# Mutating a minibinder against the transcriptional regulator Xre

The target was the transcriptional regulator Xre from Sphingomonadales, possibly a single domain of it.

Target sequence: MERKSVVTRVPKVEVPVVDVAAIRASTGLSQSAFARSIGVPKGTLLNWEHGRRRPTGPAQVLLAMIAKKPSLVSELLR

Starting binder: SSKKKMKKILKKLFKLLLKSASKSGKISKKKYNKFKKIFDEFLDSWFENGEISSDEDLKILLKIIDFLS

Here is the predicted structure of the unmutated complex.
């Protein structure tokens, strides 16, 4: 079934090959504070940063938003 | 639960991104409502059904996020 797509002619959909440590660094937050802000255990964040595991689909979307606008994360800590 | 917390965080972040795009004049109120509905529906699918609908759906969301940024 073909879905009417709003996907435009620029299909460079970034499934992030995520540099999670770089994304966190752009926020200025420690590993502990960043993990709290995004609702994951610190151990999960560490595994992502060290390349032992990859973020899942929902986490990919969350990290993509933060990568685009790191200041968004400060609103999560309020 | 951790699952409910992630869904809430995703909703909050996307709404903030939408508000930023609206304030800069990048999107109309109509597009604001449309993108919010699309995103909420994808989140419900992920968290109520236990999985992402498809790789195509993920690509659509990432493209919307890129556009809004």
């Amino acid at each position: 079934m073909e879905r009417k797509s709003v996907v435009t002619r620029v299909p460079k959909v970034e499934v992030p090959v995520v540099d999670v440590a770089a994304i966190r660094a752009s926020t200025g937050l420690s590993q502990s504070a960043f993990a709290r802000s995004i609702g994951v255990p610190k151990g999960t964040l560490l595994n992502w940063e060290h390349g032992r595991r990859r973020p899942t689909g929902p986490a990919q979307v969350l990290l993509a938003m933060i990568a685009k606008k790191p200041s968004l994360v400060s609103e999560l800590l309020r | 639960s951790s699952k409910k917390k992630m869904k809430k965080i995703l909703k909050k972040l996307f709404k903030l991104l939408l508000k930023s795009a609206s304030k800069s004049g990048k999107i109309s109120k109509k597009k604001y409502n449309k993108f919010k509905k699309i995103f909420d529906e994808f989140l419900d699918s992920w968290f109520e059904n236990g999985e992402i609908s498809s790789d195509e759906d993920l690509k659509i969301l990432l493209k919307i996020i890129d556009f809004l940024s």

All structures were computer-generated, and their effects on binding were predicted rather than measured.

## Design 1: K8R/K12L

The predicted interaction between the target and the K8R/K12L variant was essentially unaffected. In the binder's first helix, position 8 made no lasting contact with either side chain. Lys12 had hydrogen-bonded to the backbone of target Glu75 and rested against Leu76, whereas leucine only grazed them, suggesting that these contacts were dispensable. The starting binder remained the reference.

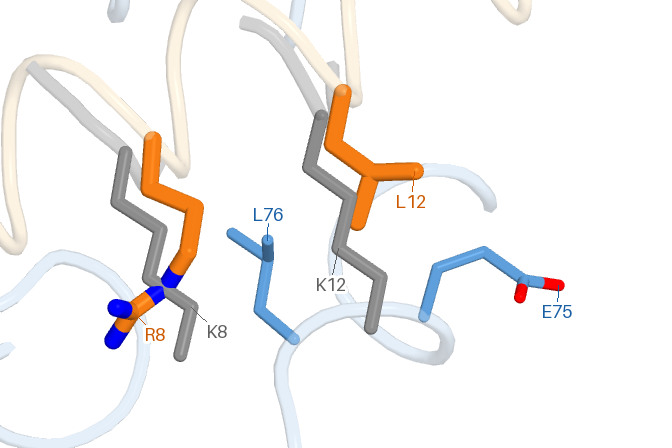
K12L and K8R with target Glu75 and Leu76; old side chains are gray, new ones orange and target residues blue. Only one of the repeated predictions is pictured each time, with dashes for its possible hydrogen bonds; only those that persist from model to model count as bonds in the text.

## Design 2: I9V/K12R/L58F

The computed binding verdict for I9V/K12R/L58F was steady. The smaller Val9 still reached target Ile38, Leu62 and Leu76, and Arg12 kept Leu76 but lost the hydrogen bond. In the binder's third helix, position 58 exchanged target Val15 for Val61, one nonpolar partner for another. The reference stayed unchanged.

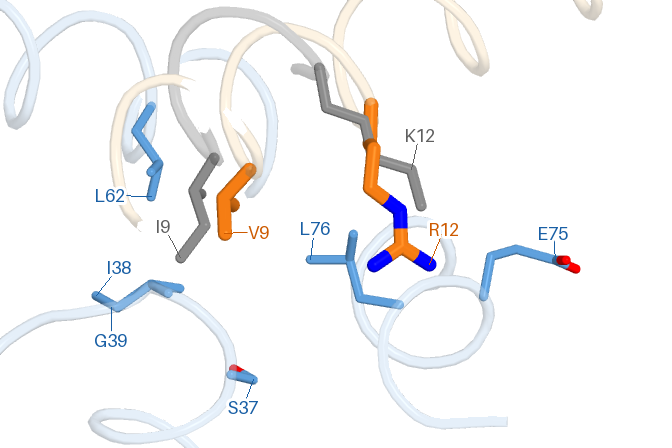
I9V and K12R with target Ile38, Leu62, Glu75 and Leu76.

## Design 3: L17V/F47V/S69D

With L17V/F47V/S69D, the modelled complex seemed far more loosely bound. Binder Val17 barely reached target Met65 and Leu72, second-helix Val47 lost target Pro58, and terminal Asp69 only brushed target Lys68. The valines were probably too short to replace the original packing, though the aspartate may have contributed.

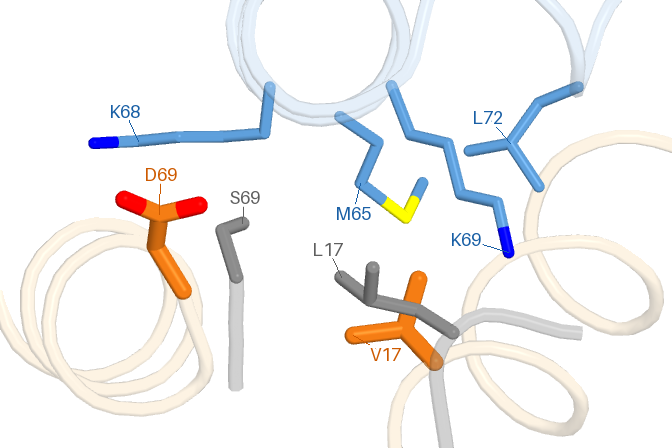
L17V and S69D with target Met65, Lys68 and Leu72.

## Design 4: M6H/I9T

The predicted interaction suffered greatly with M6H/I9T. Binder Met6 and Ile9 had both leaned on target Leu62, with Ile9 also covering Ile38 and Leu76. More polar side chains may have suited this greasy patch poorly, but the variant could not be placed reliably, so its contacts were unknown.

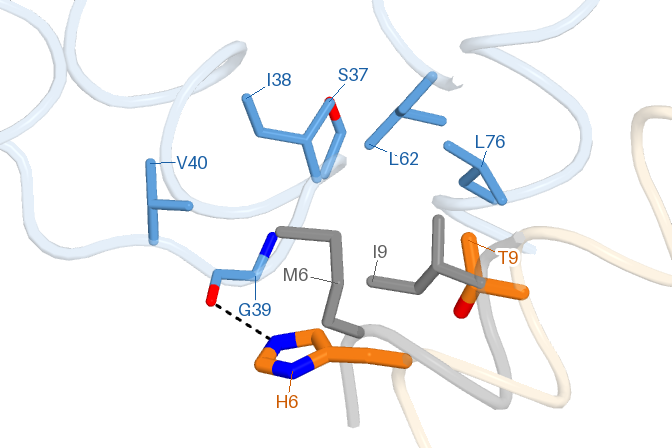
I9T and M6H with target Ile38, Leu62 and Leu76.

## Design 5: F14R/D57L

For F14R/D57L, computed binding worsened sharply. Binder Phe14 had lain against target Met65, which the charged arginine scarcely touched. Third-helix Leu57 found new partners in target Gly57 and Gln60, but the binder shifted and its Leu13 lost target Ile66. Disturbed hydrophobic packing plausibly outweighed the gains.

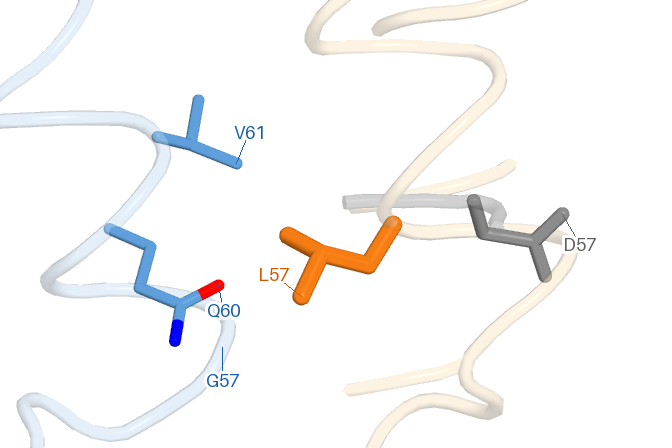
D57L with target Gly57, Gln60 and Val61, the old binder overlaid on the new pose.

## Design 6: I60M/D66L

With I60M/D66L, the modelled complex appeared much looser. Both mutations lay in the third helix, where position 60 never settled against the target. Leu66 still touched target Lys68 but could not replace the aspartate's salt bridge, making the lost charge pair the likelier cause.

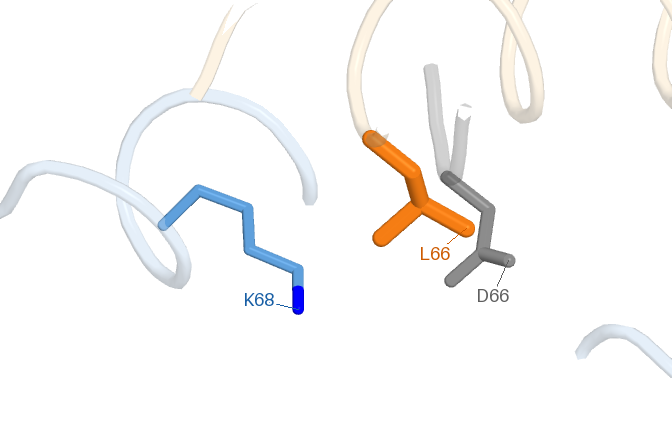
D66L with target Lys68.

## Design 7: L13G/I60W

The target's predicted interaction with the L13G/I60W variant suffered. Binder Leu13 had nestled among target Leu62, Met65, Ile66, Leu72 and Leu76. Glycine, which lacks a side chain and tends to destabilize helices, left only glancing contacts. Since binder Trp60 made no stable contact, the emptied pocket probably explained the decline.

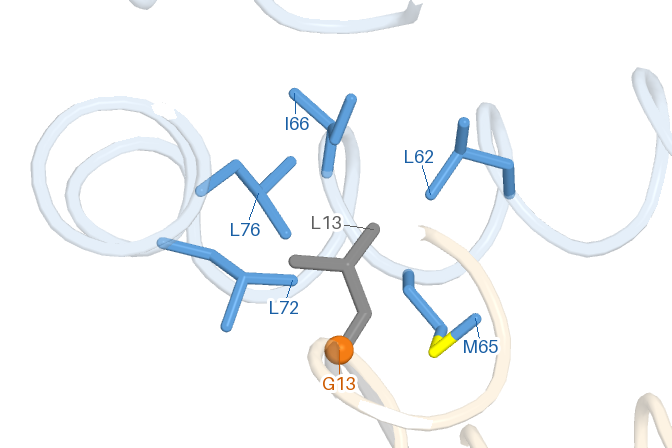
L13G with target Leu62, Met65, Ile66, Leu72 and Leu76.

## Design 8: I9V/L13M

Computed binding improved with I9V/L13M, which became the reference. Met13 kept the leucine's partners and added target Val73, perhaps because its long, flexible chain reached farther into the pocket. Binder Val9 lost target Leu76, and Lys12 lost its hydrogen bond. The methionine offered a plausible explanation, but neither mutation was tested alone.

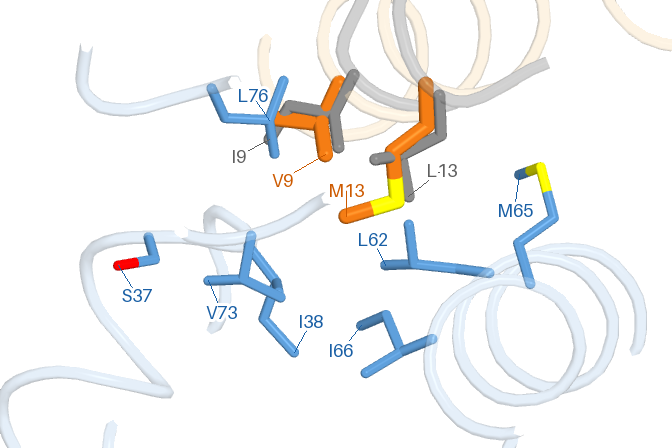
L13M and I9V with target Ile38, Leu62, Met65, Val73 and Leu76.

## Design 9: L10V/F39L

With L10V/F39L, the modelled complex seemed more tightly bound. Val10 let go of target Val61 while keeping Pro58 and Leu62, and second-helix Leu39 now only skimmed Val61. Meanwhile, binder Phe42 gained target Gly57 and Pro58, and binder Met6 regained Leu62. Trimming bulk may have let these neighbours settle closer. Both mutations joined the reference.

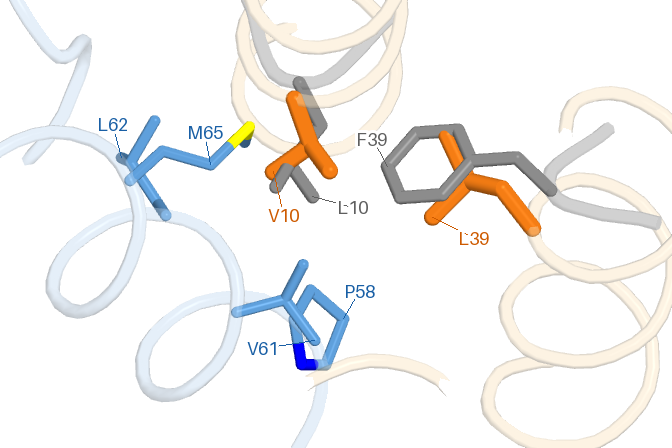
L10V and F39L with target Pro58, Val61 and Leu62.

## Design 10: M13I/L58T/D66W

The predicted interaction suffered badly with M13I/L58T/D66W. The branched Ile13 missed target Ile66 and Val73, Thr58 barely retained target Gln60, and Trp66 touched target Lys68 without a salt bridge. Any of these losses could have mattered.

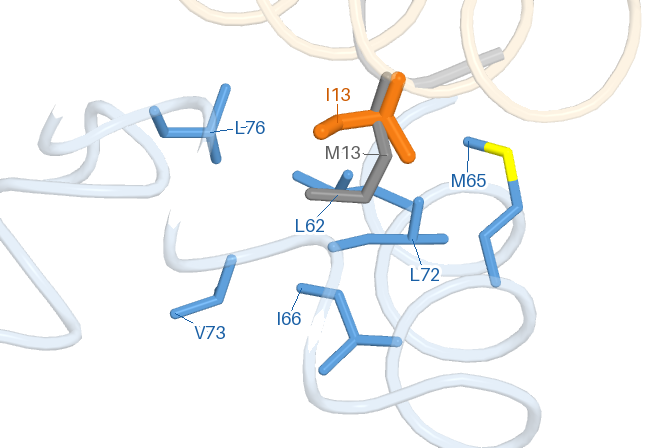
M13I with target Leu62, Ile66, Val73 and Leu76.

## Design 11: I52T/S69D

The computed verdict for I52T/S69D was weaker binding. Binder loop position 52 had no persistent contact before or after, and position 69 stayed against target Lys68. The contacts did not explain this result.

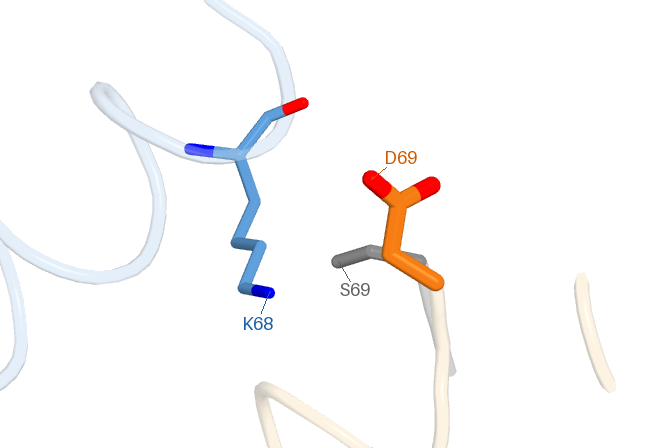
S69D with target Lys68.

## Design 12: L39V/F47Y/L58P

With L39V/F47Y/L58P, the modelled complex looked far more loosely held. Binder Val39 lost its faint touch on target Val61, Tyr47 lost target Pro58, and position 58 moved from target Gln60 to Gly57. Binder Met13 also slipped from target Val73. Proline lacks a backbone hydrogen-bond donor and may have distorted the third helix.

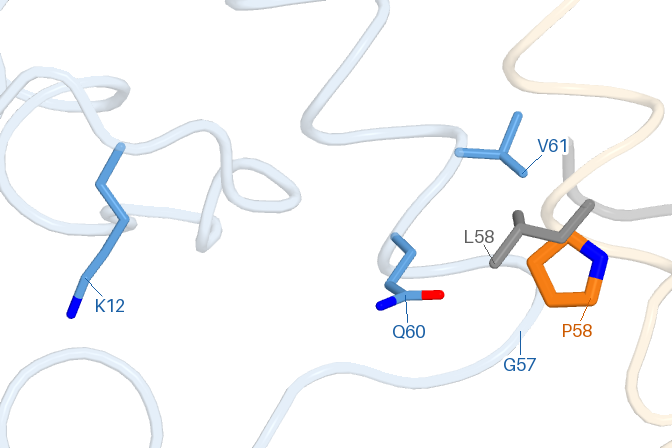
L58P with target Gly57, Gln60 and Val61.

## Design 13: L43F/D55P

The interaction was predicted to suffer with L43F/D55P. Second-helix Leu43 had touched target Pro58, but phenylalanine did not, perhaps being too bulky to fit. Third-helix Pro55 picked up target Val13, which apparently did not compensate, while binder Met13 and Leu16 lost target Val73 and Leu72, respectively.

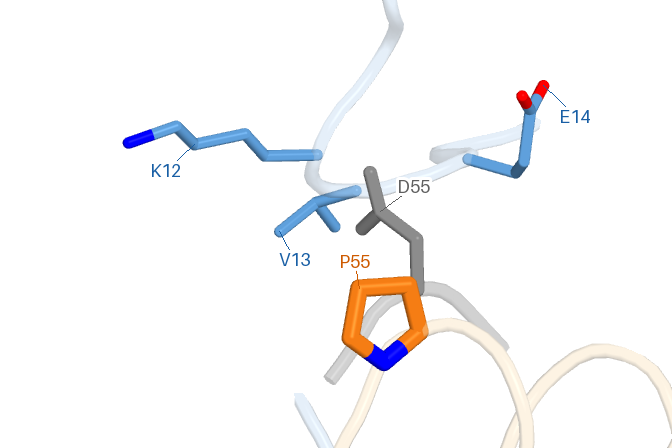
D55P with target Lys12, Val13 and Glu14.

## Design 14: K12L/F14M

For K12L/F14M, computed binding worsened greatly. Leu12 stayed against target Leu76 but lacked the lysine's hydrogen bond to that residue's backbone. Met14 still met target Met65, yet binder Phe42 came away from target Gly57, Pro58 and Val61. The Phe14 ring may have supported this packing indirectly.

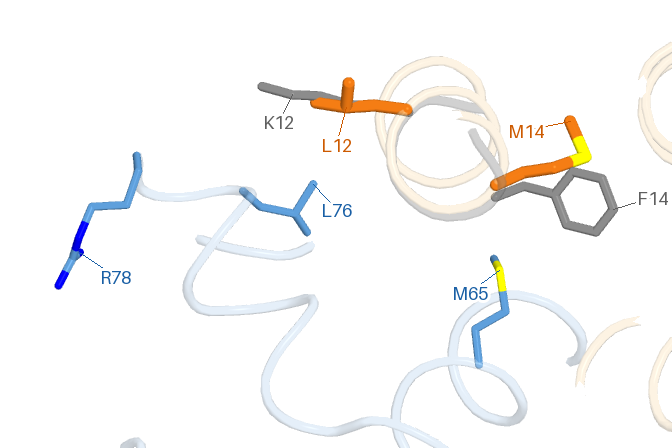
K12L and F14M with target Met65, Leu76 and Arg78.

## Design 15: K12M/F14L

With K12M/F14L, the modelled complex seemed much more loosely bound. Contacts with target Leu76 and Met65 survived, but the hydrogen bond and binder Phe42's packing vanished again. Because Designs 1 and 2 had tolerated replacing Lys12, albeit in another background, losing Phe14 was the stronger suspect.

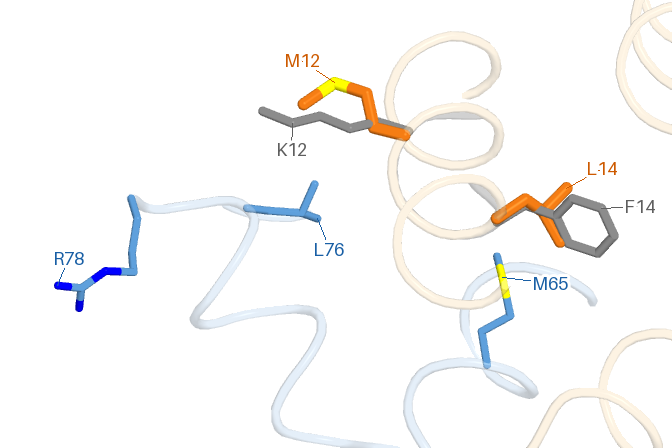
K12M and F14L with target Met65, Leu76 and Arg78.

## Design 16: V9I/L39F

The predicted interaction suffered with V9I/L39F, which restored two starting residues. Ile9 missed target Leu76, which Val9 reached in this reference. Phe39 regained target Val61, but binder Met6, Leu16 and Phe42 lost target Ala59, Leu72 and Gly57, respectively. Extra bulk may have helped locally at the expense of the wider fit.

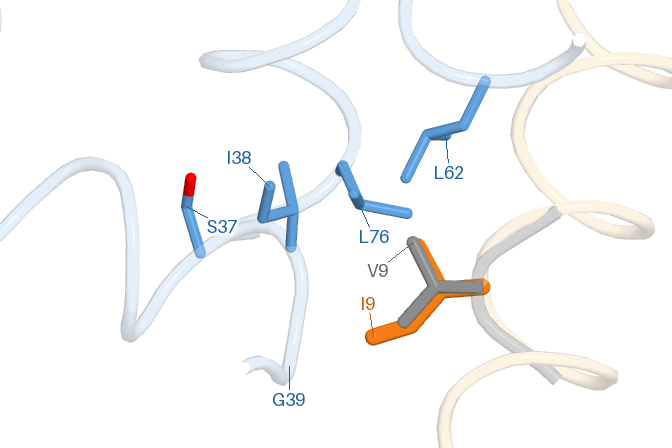
V9I with target Ile38, Leu62 and Leu76.

## Design 17: M6W/V10W/F47Y

Computed binding worsened severely for M6W/V10W/F47Y. All three original side chains had gathered around target Pro58, where the large tryptophans may have found no room. No trustworthy arrangement of the complex emerged to check that idea.

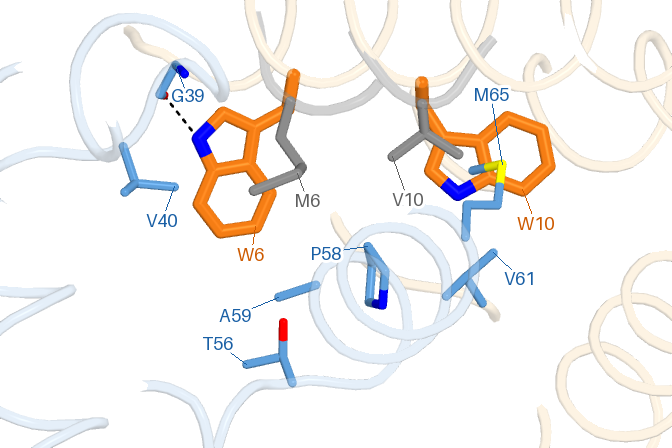
M6W and V10W with target Pro58, Ala59 and Val61.

## Design 18: M6H/V10I/L16M

With M6H/V10I/L16M, the modelled complex appeared more tightly bound, and this became the reference. His6 left target Pro58 and Leu62, hydrogen-bonded to the Ile38 backbone and lay against Gly39, Val40 and Ala59. Ile10 kept the valine's partners, while Met16 added target Leu76 to Leu72 and Glu75. Histidine's ring can both pack and hydrogen-bond, but its presence in Design 4 suggested that any benefit depended on its neighbours.

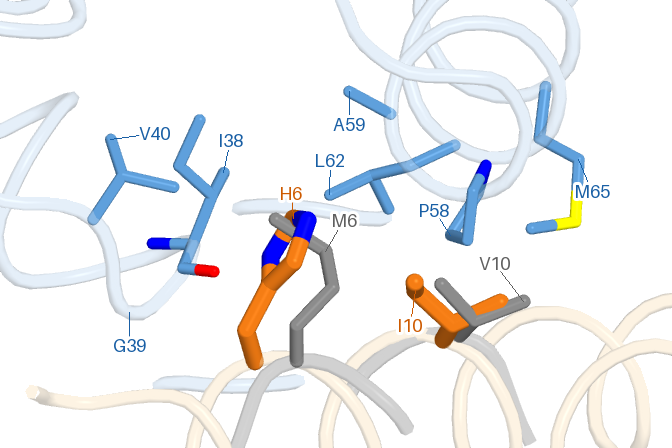
M6H and V10I with target Ile38, Gly39, Val40, Pro58 and Leu62.

## Design 19: K5L/F14M/K59N

The predicted interaction suffered heavily with K5L/F14M/K59N. Binder Lys5 had hydrogen-bonded to the backbone of target Arg36, Phe14 had covered target Met65, and Lys59 had touched target Glu14. Removing the charges or the ring could have hurt, but the variant's placement was too uncertain to reveal new contacts.

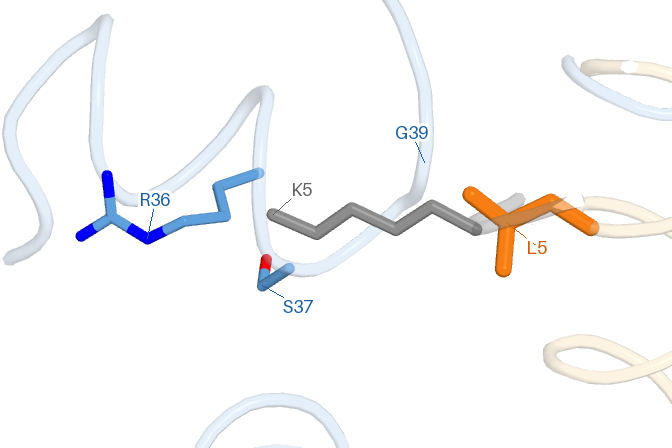
K5L with target Arg36, Ser37 and Gly39.

## The final binder

Design 18 was the best overall, with predicted binding far better than the starting binder's. It carried M6H/I9V/L10I/L13M/L16M/F39L.

Final sequence: SSKKKHKKVIKKMFKMLLKSASKSGKISKKKYNKFKKILDEFLDSWFENGEISSDEDLKILLKIIDFLS

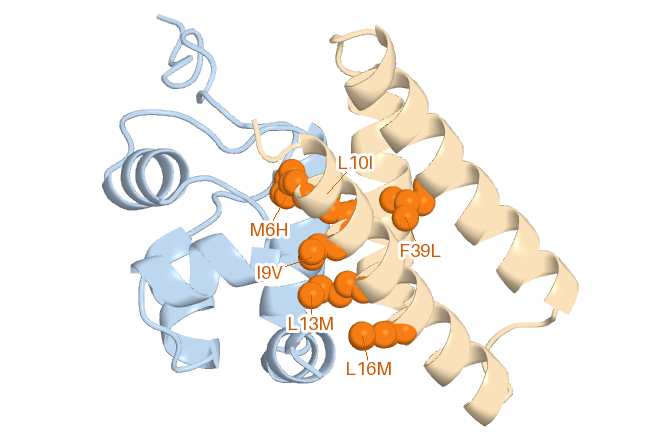
The final complex, with the target pale blue, the binder pale orange and side chains differing from the start as orange spheres.

## What this target wants from a binder

The predictions favored a nonpolar first-helix face against target Leu62, Met65, Leu72 and Leu76: compact Val9 and Ile10, flexible Met13 and Met16, aromatic Phe14, and Leu17. In the second helix, they favored hydrophobic Phe42, Leu43, Trp46 and Phe47 around target Pro58, with a modest leucine at binder position 39. Third-helix Leu58, Leu61, Leu62 and Ile65 extended the nonpolar surface. Polar contacts completed the preferred interface, with binder Lys5 and His6 bonding to the target backbone and Asp66 pairing with target Lys68.

Since mutations always came in groups, the warnings remained inferences. The predictions disfavored designs that replaced binder Phe14 or Phe47, emptied position 13, removed the charge at 66, put aspartate at 69, placed tryptophans at 6 and 10, or introduced proline into the third helix.